User: The target is a lipid/polyisoprenoid-binding YceI-like domain-containing protein from Streptomyces.

Target sequence: MIGTPVDIGRLTGVWRIDPAHSEVSFTVRHLMVRVRGGFTRFSGTITVEDEPDRSGVRAQVDTASVDTRNARRDEQVRGADFLDSESHPTASFESARVSRKDGRYVVEGQLTIRGEMRTVAFDLFLLGVDTDASGGTRAGFRAYSRISRSQFGVTGNVPLPGGRVLIGDTVTLEVEIEALKER

Starting design, a 65-residue minibinder: MSEAKKKQHFLIYQDLLKVIKKNSKKIKENPKANSLLNKLLSMDPEKDSFEDFLRLVDEFMKAAE

Folding the sequences together gives this model.
Amino acid sequence: MIGTPVDIGRLTGVWRIDPAHSEVSFTVRHLMVRVRGGFTRFSGTITVEDEPDRSGVRAQVDTASVDTRNARRDEQVRGADFLDSESHPTASFESARVSRKDGRYVVEGQLTIRGEMRTVAFDLFLLGVDTDASGGTRAGFRAYSRISRSQFGVTGNVPLPGGRVLIGDTVTLEVEIEALKER
Amino acid sequence: MSEAKKKQHFLIYQDLLKVIKKNSKKIKENPKANSLLNKLLSMDPEKDSFEDFLRLVDEFMKAAE
């Protein structure tokens, strides 16, 4: 899929993220294992321009919708030391620059979590464009980033006597999107 | 142990079960790590101190490295 030519003329336009066929996920270290979770409620819009560097993404997730498939952990993650979902119901991303680097796209923008805004970059792959059974046009995207949760005030942890901590600081973000072209 | 510490103990216990599931052969072949893990799994948040629990977690992570 990556590297397959895509008709750019079919990409220009406004695209709405289809949450039923998309996944916003994260991975973080606990002990010596990785814990994977995601958000079940999110939305966004992708605007594709003739000039790729003028394209953009605006997206948001409902932080209370966090799902690690462990209800007790989800309650902790919604709590004050992590996402603090009651005070910060939305985390959001607004792109500022889309560029091509080393055979892939890079989407740079402002990520806001827990009210803290930081510039982050996603490595982006266009998976393809196709026509669905109803005649609508769909595009597939996959994006990756790594962030420091402490830079967003997501500092909940358990310090251990030897100076290490239970939960890692690096969070891997993995986003897989299907988007519908608006008519 | 406070309710907050009991909740944290339980979450760490669940993480330890995941470690066992993913690393059981490696841990069983490491006598020090296996012994520490067995002690951790037997600890009771109603009776044992949270500080002692965390000390053993730290020792386990070091041994299992």

How does this design sit on the target?

Expert: Binder helix 1 lays Leu11 against target Arg72, Arg73 and Gln76, pairs Asp15 with target Arg73, and rests Leu16 and Val19 along target Leu31 to Val33. Helix 4 reaches target Met32 and the loop from Val158 to Arg164. These structures and all changes in binding come from a computational model, not from measurement. Each trial modifies the working design, meaning the best one so far.

User: What happens with Leu11 to Arg and Lys22 to Leu?

Expert: Predicted binding is much weaker, and the changes are dropped. No reliable pose emerges. Binder Leu11 lies against target Arg72 and Arg73, so an arginine there may be repelled, though its effect cannot be separated from that of Leu22.

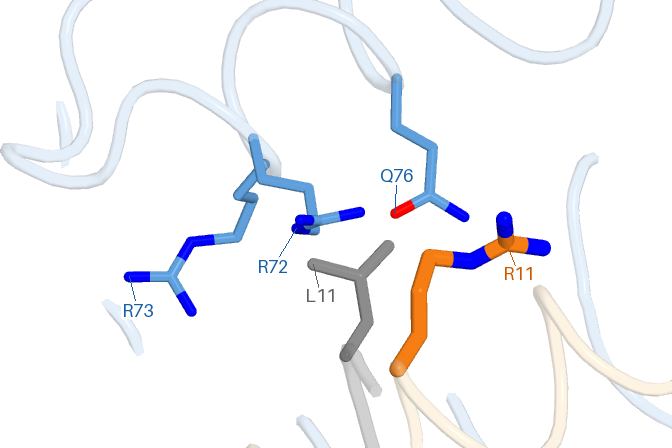
Leu11 to Arg, with the old side chain gray, the new one orange, and target Arg72, Arg73 and Gln76 blue. Only one of the repeated predictions is pictured each time, with dashes for its possible hydrogen bonds; the text follows the consensus of the predictions, so the two can differ.

User: And Gln14 to Lys with Met61 to Lys?

Expert: This is a poorer predicted binder, with an uncertain placement. Binder Gln14 only grazes target Asn70, whereas Met61 covers target Leu31 and Met32, a nonpolar patch that probably suits a charge badly.

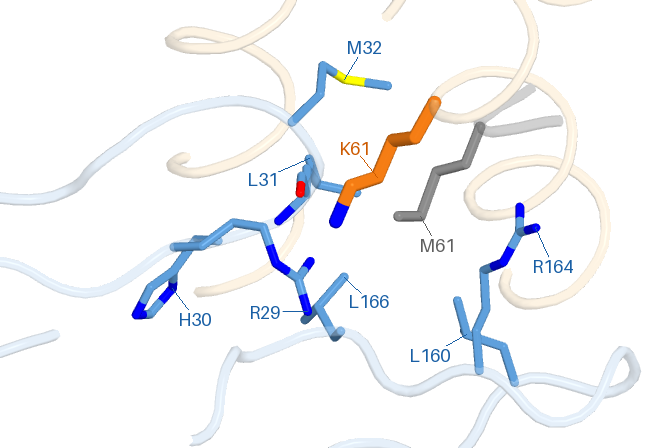
Met61 to Lys, overlaid on the earlier pose, near target Leu31, Met32 and Arg164.

User: What about Leu54 to Phe and Met61 to Trp?

Expert: They bring a large predicted loss. Binder Leu54 normally fits against target Val158 and Leu160, and Met61 against target Leu31 and Met32. The rings may be too bulky, but there is no dependable pose to check.

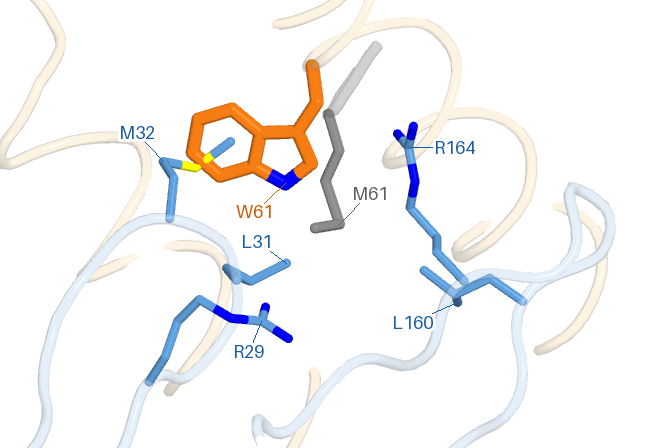
Met61 to Trp, overlaid on the earlier pose, near target Leu31, Met32 and Leu160.

User: How do Gln14 to Lys and Lys22 to Glu fare?

Expert: The pair is predicted to be very harmful, and the binder cannot be placed with confidence. Both original residues only brush the target, so the contacts do not explain the loss.

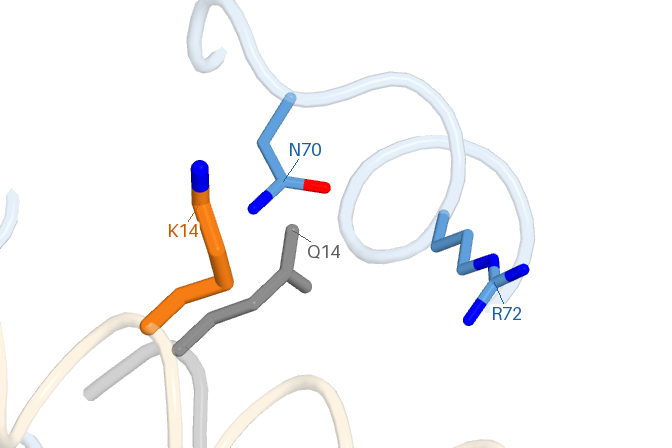
Gln14 to Lys beside target Asn70 and Arg72.

User: Val19 to Ile with Phe60 to Leu?

Expert: Predicted binding is far weaker, again without a trustworthy pose. Binder Val19 and Phe60 both touch target Met32. The replacements are still hydrophobic, which suggests that shape matters here too.

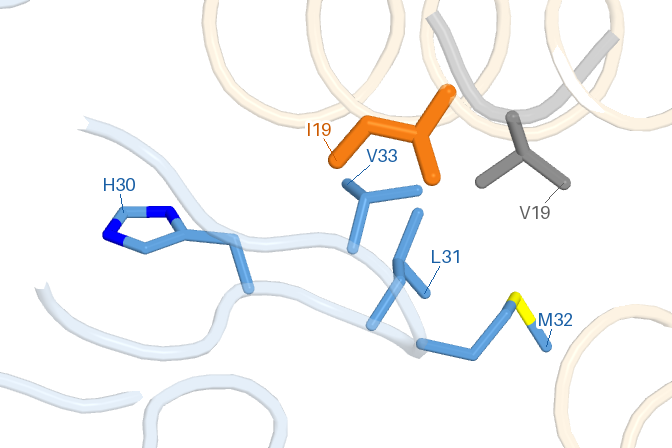
Val19 to Ile, overlaid on the earlier pose, beside target Leu31, Met32 and Val33.

User: What do Phe10 to Asn and Lys62 to Phe do?

Expert: They make a much poorer predicted binder, whose position is unresolved. Binder Phe10 leans on target Arg72, while Lys62 just skims target Arg164. Removing one ring or exposing another to water could be responsible.

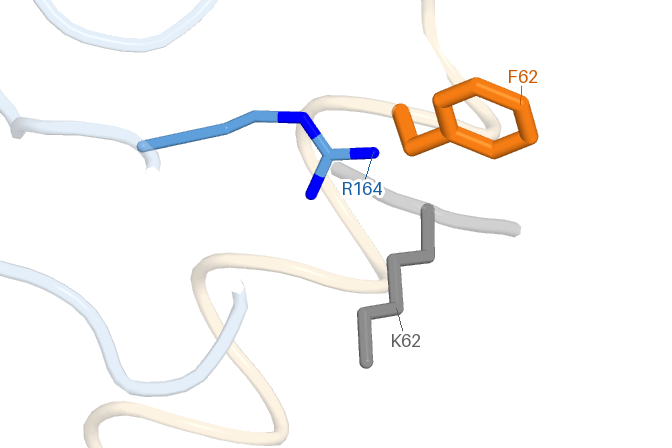
Lys62 to Phe near target Arg164.

User: And Gln14 to Leu with Asp58 to Trp?

Expert: That is a predicted loss, so the starting sequence remains the working design. Binder Asp58 forms a salt bridge with target Arg164 and a hydrogen bond to the backbone of target Gly162. The variant sits differently, with Trp58 finding no steady partner and Leu14 hardly reaching the target.

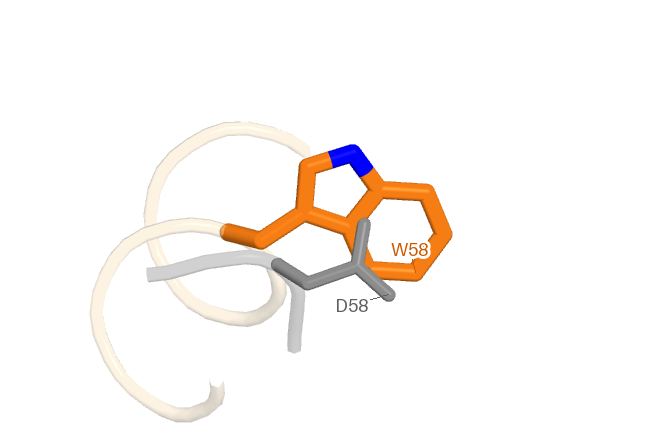
Asp58 to Trp, with the old binder overlaid on the new pose and no target residue near enough to draw.

User: What about Leu16 to Pro and Asp52 to Glu?

Expert: Predicted binding is stronger, and both enter the working design. Binder Pro16 keeps the contact with target Leu31 and adds His30, while position 52 stays off the interface. The pose shifts: binder Lys5 pairs with target Asp81, His9 meets target Val158, and Ile12 takes over from Phe10 on target Arg72. Proline often bends a helix and may reseat this one, though neither change is tested alone.

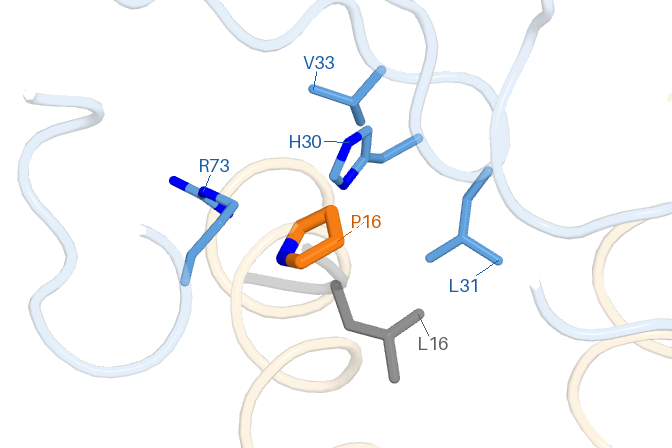
Leu16 to Pro, with the old binder overlaid on the new pose, near target His30, Leu31 and Val33.

User: Asp15 to Ile with Asp58 to Ser?

Expert: These are predicted to be harmful. Binder Ile15 still touches target Arg73, and Ser58 hydrogen-bonds to the backbone of target Pro161. However, the salt bridges to target Arg73 and Arg164 are gone, and neutral contacts apparently do not compensate.

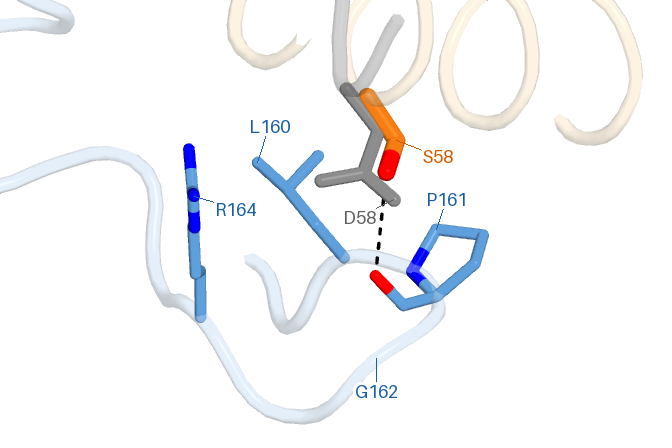
Asp58 to Ser beside target Pro161, Gly162 and Arg164.

User: How about Val19 to Ala and Glu65 to Tyr?

Expert: The result is a poorer predicted binder. Binder Ala19 loses valine's light touch on target Val33. Tyr65 trades the salt bridge with target Arg164 for contact with Met32, and binder Met61 slips off target Leu31. Any of these could contribute.

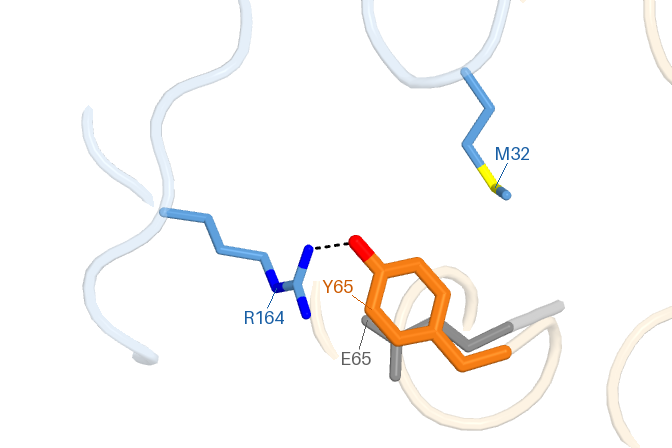
Glu65 to Tyr near target Met32 and Arg164.

User: What does His9 to Phe do?

Expert: It gives a predicted gain and joins the working design. Binder Phe9 keeps the contact with target Val158 and adds Gln76, while binder Tyr13 gains a hydrogen bond to target His30. This single change earns the credit, probably because a less polar ring better suits the target's valine.

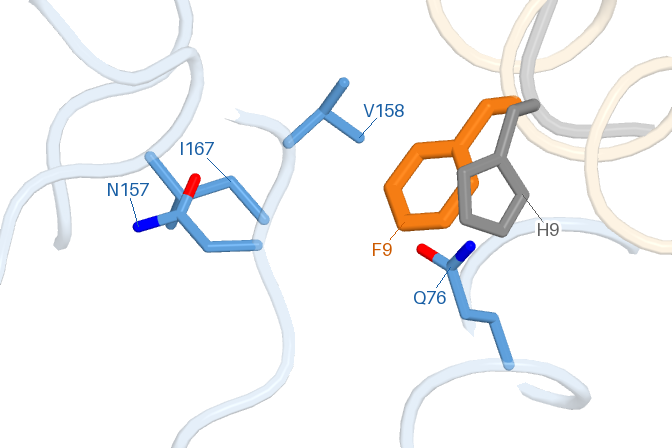
His9 to Phe among target Gln76, Asn157, Val158 and Ile167.

User: And Phe9 to His with Tyr13 to Lys?

Expert: Predicted binding is much weaker. The binder adopts another pose, in which neither new residue holds a steady contact. The trial undoes the previous gain and also strips binder Tyr13 from target His30, Leu31 and Leu166.

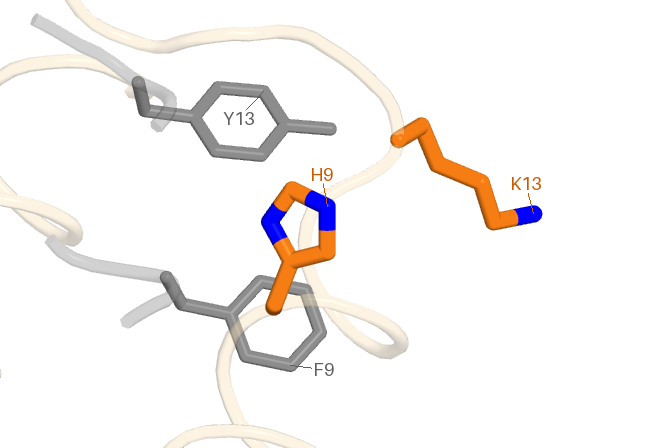
Phe9 to His and Tyr13 to Lys, with the old binder overlaid on the new pose and no target residue near enough to draw.

User: Lys5 to Tyr with Gln8 to His?

Expert: This pair is predicted to be harmful. Binder position 8 switches from target Gln76 to Arg72, gaining a backbone hydrogen bond. Tyr5, however, cannot keep lysine's salt bridge with target Asp81, a plausible source of the loss.

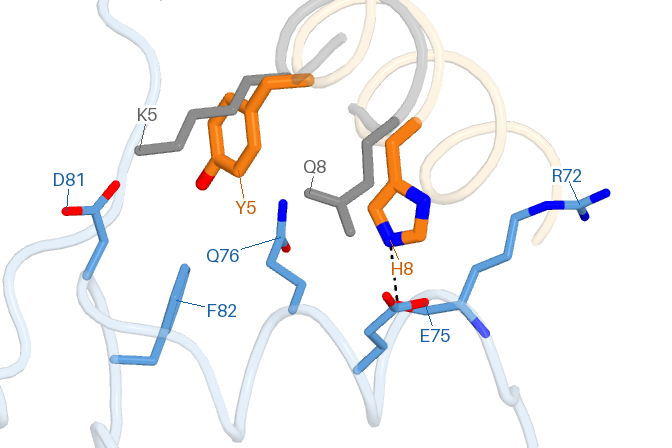
Lys5 to Tyr and Gln8 to His near target Arg72, Gln76 and Asp81.

User: What about Lys5 to Glu and Tyr13 to Lys?

Expert: A predicted loss follows. Neither new residue engages the target, and binder Phe9 leaves target Gln76 and Val158. Glu5 may be repelled by target Asp81, and Lys13 may dislike the largely nonpolar surface that tyrosine covers.

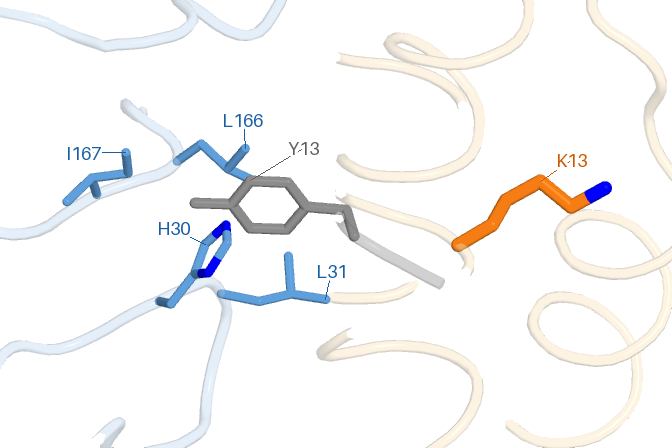
Tyr13 to Lys near target His30, Leu31, Leu166 and Ile167.

User: How do Leu17 to Phe and Glu65 to Trp fare?

Expert: The variant is a far poorer predicted binder. Binder Phe17 touches target Leu31 as leucine does, and Trp65 turns to target Met32. Target Arg164 loses its salt bridges to both binder positions 58 and 65, which may account for the size of the drop.

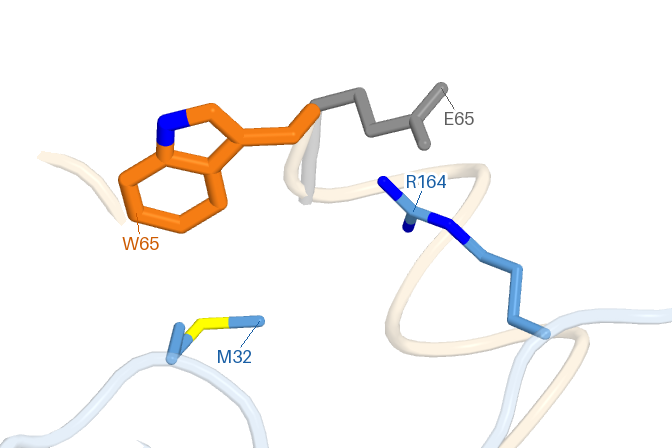
Glu65 to Trp near target Met32 and Arg164.

User: And Leu17 to Pro with Phe50 to Ser?

Expert: The predicted loss is large, and no convincing pose appears. Binder Leu17 rests on target Leu31, and Phe50 on target Val158. Both changes remove hydrophobic bulk, and a second consecutive proline may distort helix 1.

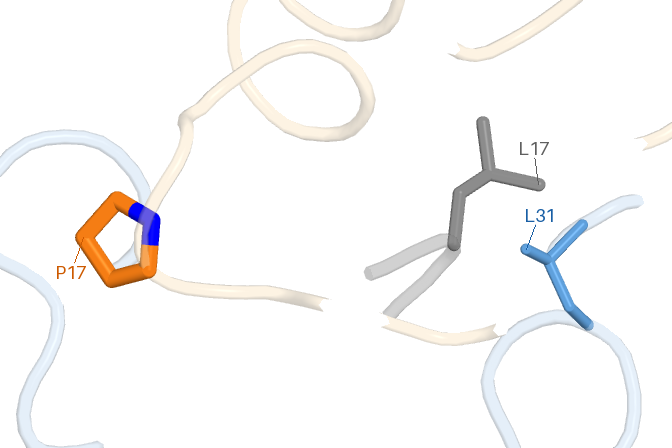
Leu17 to Pro, overlaid on the earlier pose, beside target Leu31.

User: What happens with Tyr13 to Ser and Leu37 to Ile?

Expert: Predicted binding is much stronger, and the working design takes both. Binder Ser13 keeps the hydrogen bond to target His30 without tyrosine's packing. Binder Phe9 leaves target Gln76 and settles against Phe82, Gly156 and Asn157, perhaps because serine makes room. Position 37, in binder helix 3, has no steady target contact, but an indirect contribution is possible.

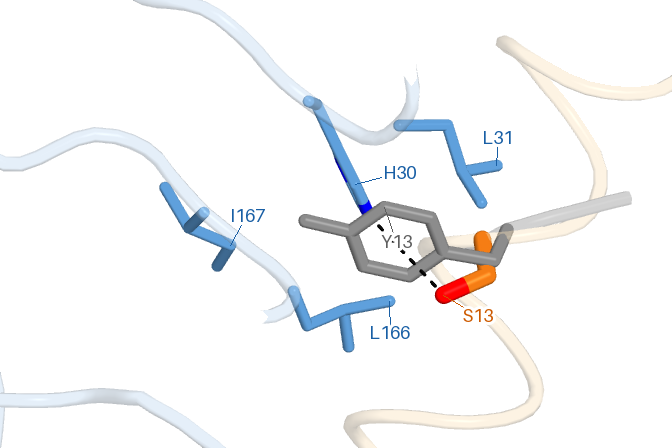
Tyr13 to Ser near target His30, Leu31, Leu166 and Ile167.

User: And Ser13 to Met?

Expert: Predicted binding is weaker, so serine stays. Binder Met13 lies against target His30, Leu31 and Leu166 but lacks the hydrogen bond. Binder Phe9 regains target Gln76 and loses Gly156, resembling its placement alongside Tyr13. This supports the idea that bulk at position 13 displaces the ring.

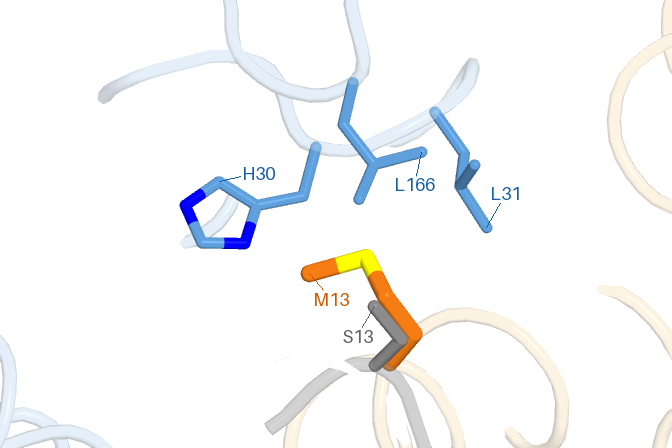
Ser13 to Met beside target His30, Leu31 and Leu166.

User: Which design comes out best overall?

Expert: The one combining His9 to Phe, Tyr13 to Ser, Leu16 to Pro, Leu37 to Ile and Asp52 to Glu. It is a far better predicted binder than the start, with a confidently modelled interface.

Final sequence: MSEAKKKQFFLISQDPLKVIKKNSKKIKENPKANSLINKLLSMDPEKDSFEEFLRLVDEFMKAAE

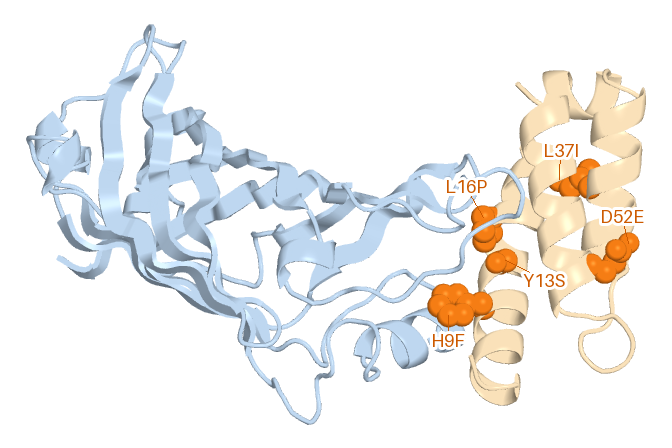
The whole final complex, with the target pale blue, the binder pale orange, and side chains that differ from the start as orange spheres.

User: What does this target want from a binder?

Expert: On binder helix 1, the predictions favor a nonpolar ring at position 9, seated among target Phe82, Val158, Leu166 and Ile167, and a small hydrogen-bonding residue at 13 facing target His30. Single changes support both choices. Binder Pro16, against target His30, Leu31 and Val33, is favored as part of a pair.

The remaining evidence also comes from paired changes. It favors keeping binder Leu17, Phe60 and Met61 on the hydrophobic patch at target Leu31 and Met32, and binder Phe50 and Leu54 on target Val158. Around these patches, the predictions prefer complementary charges: binder Lys5 for target Asp81, Asp15 for target Arg73, and Glu65 for target Arg164, with binder Asp58 holding the backbone of target Gly162.

They argue against replacing those charges with aromatics, putting positive charges at binder positions 11, 13 or 61, or enlarging 54 and 61 together. As position 13 shows, a side chain that touches more of the target can still make a poorer predicted binder.